Biochemist: The target is a DUF4440 domain-containing protein from Adhaeribacter: MKKIGVLCLFWLGFIGNGFAQTAEEKQVTAAVETFKNALITADKNLLESITADELSYGHSSGKVEDKAAFVNGVINDPIKFNLIDLQDQTIRMAGNTALVRHAFNAKITNNGTPGEIKIRNLLVWQKQKGQWKLLARQAFRVP

The starting minibinder, 63 residues long, is: QLSKEEAMKALARALGAPSRDDDDIYYIVKVPKDDGDDDDDDGPVVVMDKKQLREFLRKYAQQ

Predicted complex (target, then binder):
């Protein structure tokens, strides 16, 4: 009983700002993984649950989709994502907003034909009712 | 097991399939060796964007 009380006090002293900030980044990282898995599975419920109703989803072409068009597009597009490798990921926290950047390297099939996509993303995440939702995405190519 | 012609037709169909991300796709193409042997699987693998694939298929069709 005495040992547990002392451990709790010291542990609480280290939990402060450091753990709170780390916990938020871990939540955003998990949300990014859910988004990745939603693309791979093309699961409608997962695509809808991880995105904000206000979603603005920009493609490298300049085309911008709202949530309904994005979800329908993933399900019906001839591209299937087989593997997505996210590299050089950075997370910048700004209150209830998180800015994520990464290299997005995917192995795909396009109407059954093997291919790959190599682009970069800016992802804007917003915490809505305790859950991180994708609010915006902009893809772009790098030379 | 696809013939050389069937593989090239599959690439042509993929190139013609509209996608929101058409310009981001790099195709992985097994180029047939130019020795007339259709069962030769040791030709090079070349990564091609949409423009390069279109040109490759055009040249192939002229053989």
């Amino acid at each position: 009983m005495k040992k547990i009380g002392v451990l709790c006090l010291f542990w609480l002293g280290f939990i402060g700002n450091g753990f709170a900030q780390t916990a938020e980044e871990k939540q955003v990282t998990a949300a990014v993984e859910t988004f990745k898995n939603a693309l791979i599975t093309a699961d409608k419920n997962l695509l809808e649950s991880i995105t904000a109703d206000e979603l603005s989803y920009g493609h490298s072409s300049g085309k911008v989709e709202d949530k309904a068009a994005f979800v329908n597009g993933v399900i019906n597009d001839p591209i299937k994502f087989n593997l997505i490798d996210l590299q050089d990921q950075t997370i910048r926290m700004a209150g209830n907003t998180a800015l994520v950047r990464h290299a997005f390297n995917a192995k795909i099939t396009n109407n059954g034909t093997p291919g790959e996509i190599k682009i970069r993303n800016l992802l804007v995440w917003q915490k809505q009712k305790g859950q991180w939702k994708l609010l915006a995405r902009q893809a772009f190519r790098v030379p | 097991q696809l013939s050389k012609e069937e593989a090239m037709k599959a690439l042509a169909r993929a190139l013609g399939a509209p996608s929101r991300d058409d310009d981001d796709i790099y195709y992985i193409v097994k180029v047939p060796k130019d020795d007339g042997d259709d069962d030769d699987d040791d030709g090079p693998v070349v990564v091609m964007d949409k423009k390069q694939l279109r040109e490759f298929l055009r040249k192939y069709a002229q053989q």

Where do they meet?

Structural biologist: Mainly along binder residues 14 to 27, which face target His59, Glu65, Asp77, Arg141, a hydrophobic patch around Ile79 and Ile117, and the stretch from Asn110 to Glu116. Every structure and binding effect here is computed, not measured. Residues we mention below 50 are the binder's, and the rest are the target's. Each step is compared with the parent, the best design so far.

Biochemist: Take A17G/Y26R. Ala17 rests on target Pro78 and Asn111, while Tyr26 pairs its backbone with Glu116. Stronger or weaker?

Structural biologist: Weaker, by prediction. Arg26 keeps the pairing, but Gly17 only grazes Pro78. Losing the methyl may cost packing and loosen the loop.

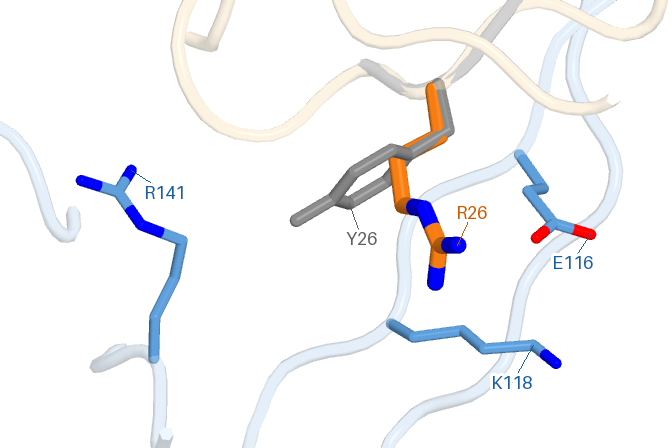
Y26R beside target Glu116, Lys118 and Arg141, with the old side chain gray, the new one orange and the target blue. These views use one predicted model apiece and draw its polar contacts as dashes; some don't hold up in repeat predictions, and the text doesn't count them.

Biochemist: In R20I/D23A, Arg20 starts with salt bridges to Glu65 and Asp77, and Asp23's backbone bonds to Arg141. Suppose I say recognition suffers.

Structural biologist: True, and severely in the prediction, which finds no reliable pose. Isoleucine cannot form those salt bridges, a likely cause, though both swaps may contribute.

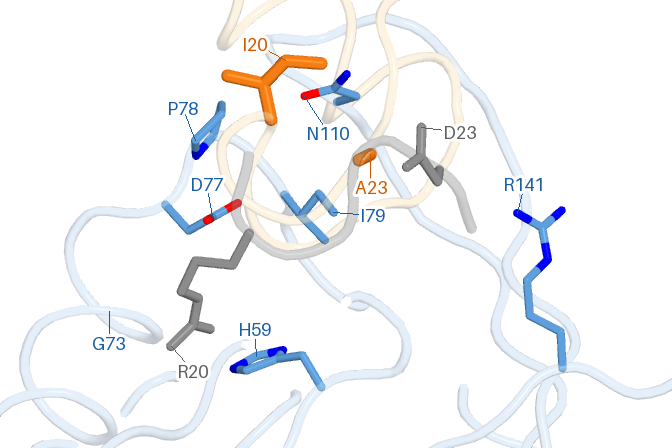
R20I/D23A laid onto the parent's pose, near target His59, Asp77 and Arg141.

Biochemist: A17G/I28V changes the alanine against Pro78 and an isoleucine that brushes Pro114 and Glu116. Would it outcompete the parent?

Structural biologist: No, it is expected to lose. Gly17 has no stable contact, and Ala14 drops its backbone bond to Asn110. Two setbacks share A17G, which makes glycine suspect, although it never appears alone.

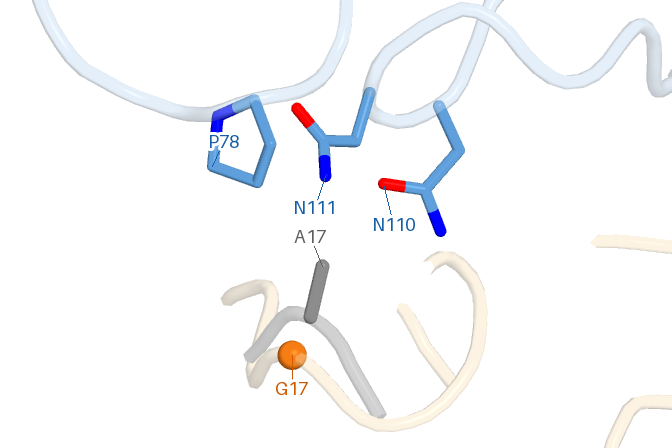
A17G near target Pro78, Asn110 and Asn111.

Biochemist: D23P/I25T alters the backbone link to Arg141 and an isoleucine nestled among Ile79, Ile108, Asn110 and Ile117. Is it worse at binding?

Structural biologist: Yes, predicted worse, with an uncertain pose. Threonine would bring a hydroxyl into greasy surroundings and proline restricts the backbone; either could be responsible.

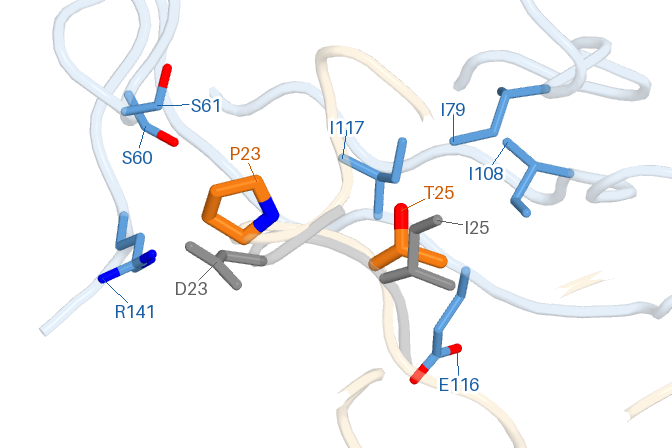
D23P/I25T near target Ile79, Ile108, Ile117 and Arg141.

Biochemist: R20F/D24E changes the bridging arginine and Asp24, which hydrogen-bonds to Ser60, lies against Ile117 and Ile119, and pairs with Arg141. Which way does binding move?

Structural biologist: It is computed to be much weaker, and no dependable pose emerges. Phenylalanine offers the target's acids no charge, and glutamate may be too long for Asp24's niche.

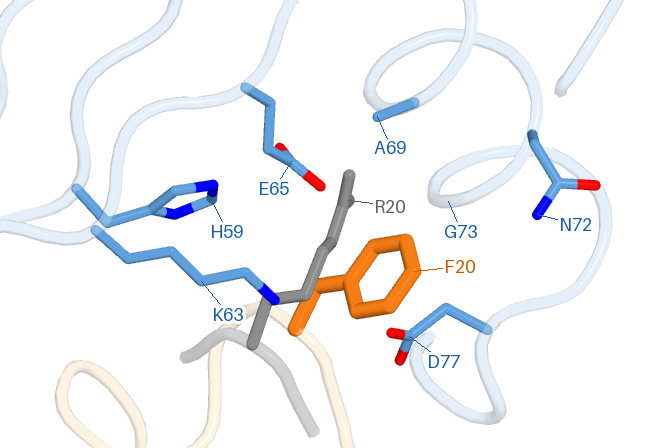
R20F near target His59, Glu65, Gly73 and Asp77.

Biochemist: With S19D/Y26L, Ser19 starts out bonded to Asp77 and touching Pro78 and Ile79, and Tyr26 pairs with Glu116. My claim is that this impairs recognition. True?

Structural biologist: True, the predicted loss is large, and the binder cannot be placed with confidence. Asp19 would plausibly repel Asp77, though Leu26 isn't cleared.

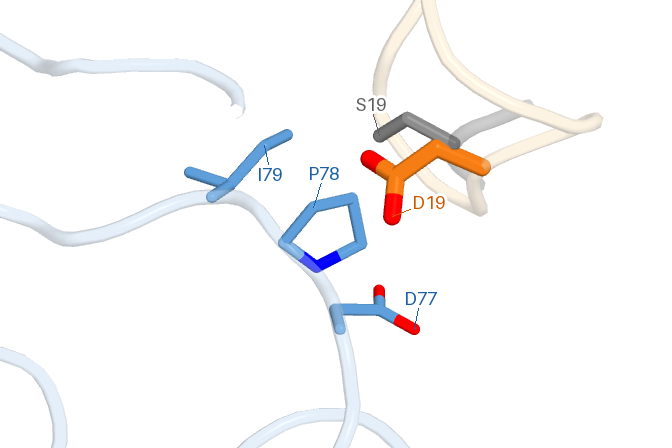
S19D beside target Asp77, Pro78 and Ile79.

Biochemist: L11V/I25V shortens a helix residue skimming Thr113 and the isoleucine in the hydrophobic patch. Could it beat the parent?

Structural biologist: Plausibly not; the models look evenly matched, so the parent stays. Val25 still meets Ile108 and Ile117, suggesting that a smaller nonpolar side chain suffices.

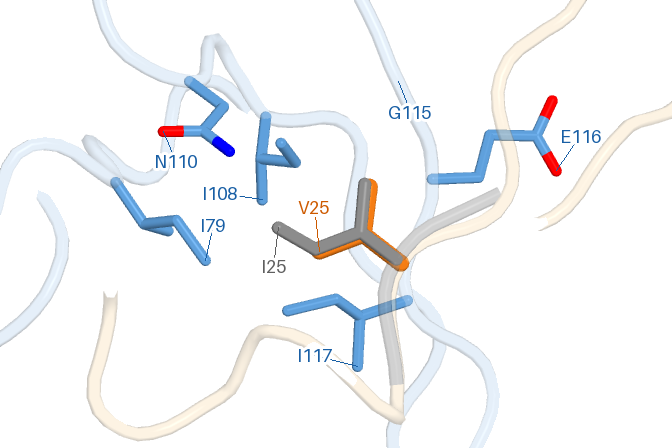
I25V among target Ile79, Ile108 and Ile117.

Biochemist: In D21Y/Y26E, the outgoing aspartate hydrogen-bonds to His59 and the tyrosine pairs with Glu116. Is binding worse?

Structural biologist: No, it's predicted to be better, and this becomes the parent. Tyr21 spreads across His59, Ile79, Phe81 and Ile117, while Glu26 keeps the backbone pairing. Arg20 also gains a bond to Gly73's backbone. Covering hydrophobic surface with a ring is the likeliest benefit, though the swaps came together.

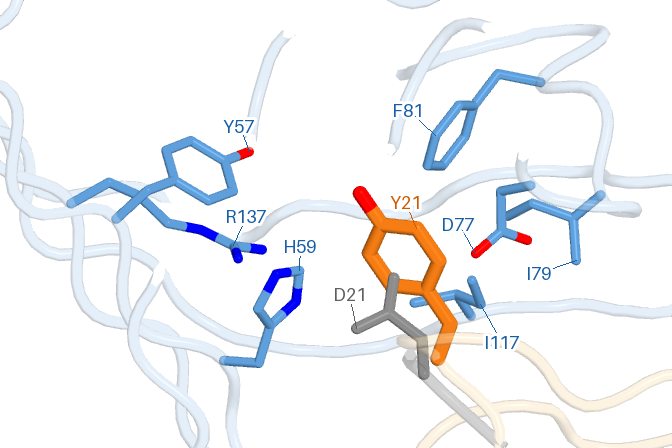
D21Y near target His59, Ile79, Phe81 and Ile117.

Biochemist: L11A/D41P changes the leucine grazing Thr113 and an aspartate with no lasting target contact. Stronger or weaker?

Structural biologist: Neither; predicted binding is comparable, and we keep the parent. Ala11 gains a backbone bond to Thr113 while Ala14 loses one to Asn110, perhaps an even trade. Pro41 makes no steady contact.

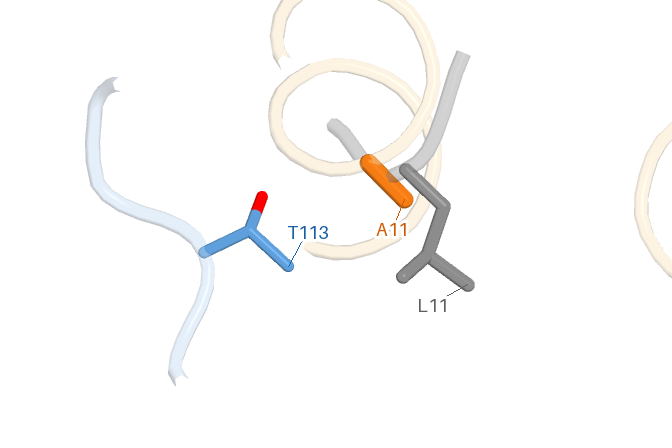
L11A beside target Thr113.

Biochemist: For A17S/P18K, Ala17 now leans on Pro78, which Pro18 just brushes. Say this impairs recognition. True?

Structural biologist: Not true; modelled recognition improves, and both swaps carry forward. Ser17 keeps the Pro78 contact and adds a hydrogen bond to Asn110. That looks the likelier contributor, since Lys18 remains peripheral, but removing proline could matter too.

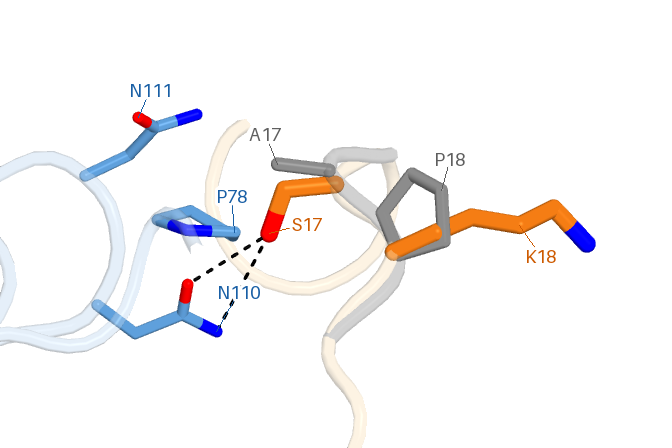
A17S/P18K near target Pro78, Asn110 and Asn111.

Biochemist: I25Y/E26T replaces the isoleucine, now against Ile79 and Ile117, and the glutamate paired with Glu116. Would it outcompete the parent?

Structural biologist: No, it is predicted to lose badly. Thr26 keeps the pairing, and Tyr25 reaches Gly115 and bonds to Thr113's backbone. But position 25 leaves Ile117, as does Asp24, and Tyr27 loses its hold on Asn110 and Thr113. The larger ring may be displacing its neighbours.

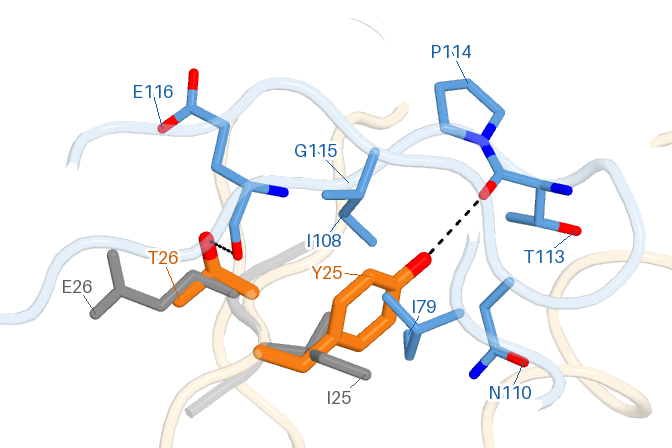
I25Y/E26T near target Ile79, Asn110, Thr113 and Glu116.

Biochemist: S17N/D24L changes the serine bonded to Asn110 and the aspartate linking Ser60 and Arg141. Does it bind worse?

Structural biologist: Yes, far worse by prediction, with no trustworthy pose. Leucine can make neither of Asp24's polar interactions, and asparagine may crowd position 17.

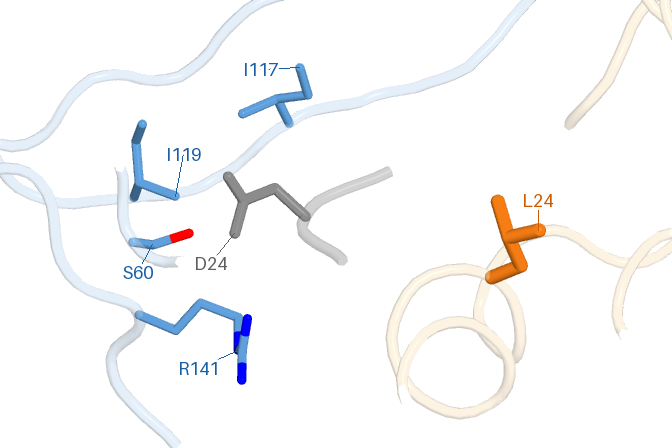
D24L laid onto the parent's pose, near target Ser60, Ile117, Ile119 and Arg141.

Biochemist: R13K/I25V changes a helix arginine without stable target contact and the isoleucine on Ile79 and Ile117. Stronger or weaker?

Structural biologist: Stronger in the prediction, giving a new parent. Lys13 settles against Asn111, and Val25 touches Ile79, Ile108 and Ile117. Valine brought no gain alongside L11V, so the benefit may come from lysine or from valine's changed surroundings.

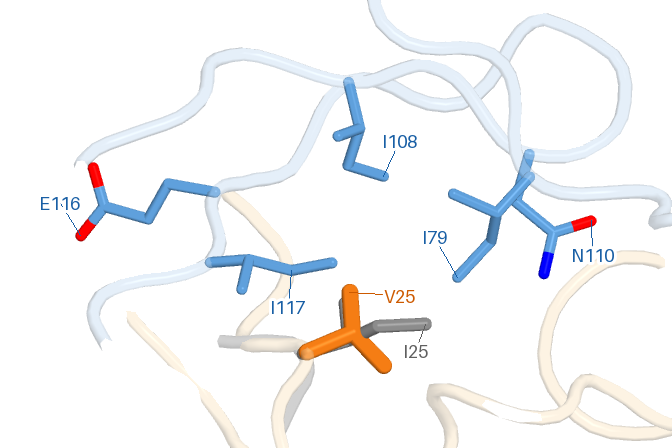
I25V among target Ile79, Ile108, Asn110 and Ile117.

Biochemist: S3T/K33E changes two residues with no persistent target contact. I propose that recognition is impaired. True?

Structural biologist: Not true; computed recognition holds steady, and the parent stands. Neither replacement engages the target, which probably explains why even a charge reversal passes unnoticed.

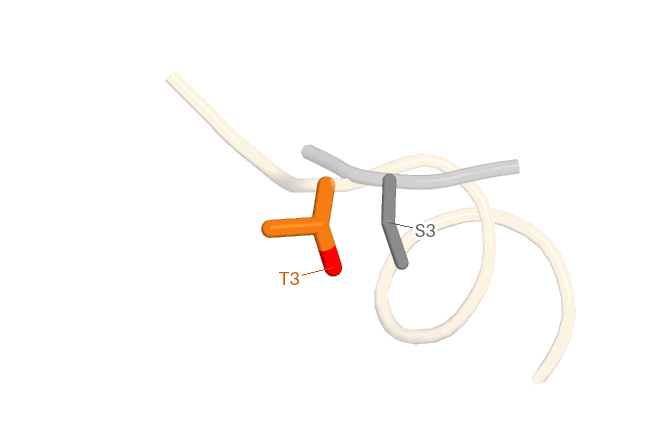
S3T, with no target residue close enough to draw.

Biochemist: S19P/R20K replaces the serine bonded to Asp77 and the arginine bridging Glu65 and Asp77. Would it win against the parent?

Structural biologist: No, it is expected to lose by a wide margin. Pro19 still touches Pro78 and Ile79 but lacks the hydrogen bond. Lys20 keeps the Glu65 salt bridge, yet loses the one to Asp77 and the bond to Gly73. Charge alone may not replace arginine's broad, multiply bonding tip, though proline could share the blame.

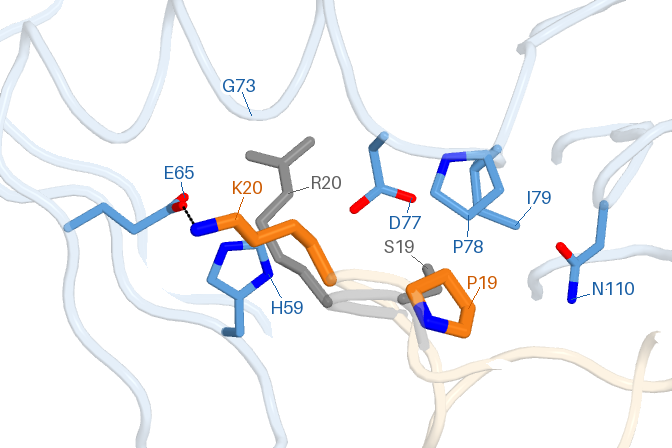
S19P/R20K near target Glu65, Gly73, Asp77 and Pro78.

Biochemist: L11V/S19E changes the leucine skimming Thr113 and that same serine at Asp77. Is it worse?

Structural biologist: Yes, predicted binding is far worse, and the pose is unresolved. L11V appeared earlier without evident harm, which points to Glu19, probably repelled by Asp77.

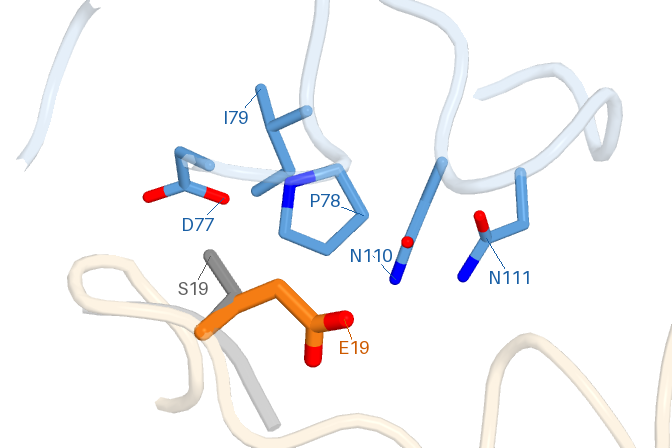
S19E near target Asp77, Pro78 and Ile79.

Biochemist: Which design comes out best overall?

Structural biologist: The one carrying R13K/A17S/P18K/D21Y/I25V/Y26E. It has a confident modelled interface and is predicted to bind far better than the start: QLSKEEAMKALAKALGSKSRYDDDVEYIVKVPKDDGDDDDDDGPVVVMDKKQLREFLRKYAQQ

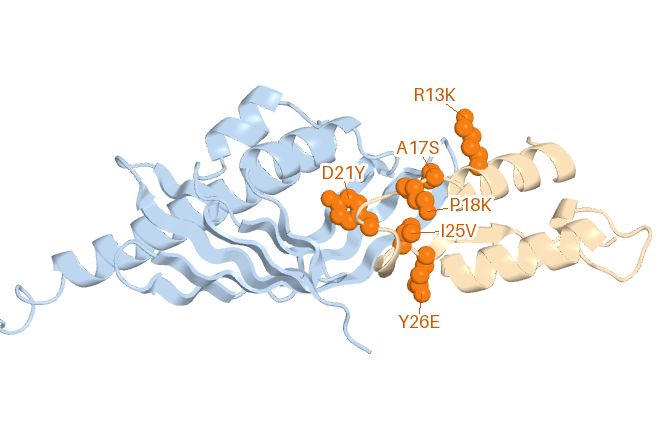
The final complex, with the target pale blue, the binder pale orange and side chains that differ from the start as orange spheres.

Biochemist: So what does this target want from a binder?

Structural biologist: The predictions favor a loop that combines precise polar contacts with hydrophobic cover, although paired swaps leave individual roles inferred. On the polar side, that means Ser19 for target Asp77, Arg20 for Glu65 and Asp77, Asp24 near Ser60 and Arg141, and a small hydrogen-bonding residue at 17 for Asn110. The hydrophobic patch suits an aromatic ring at 21 and a compact valine or isoleucine at 25.

Position 26 pairs with Glu116 through its backbone, so its side chain seems less constrained, while Tyr27 and the helix around Lys13 and Ala14 hold the edge from Asn110 to Thr113. The predictions argue against glycine at 17, acids or proline at 19, replacing Arg20 or Asp24, and polar or bulky residues at 25.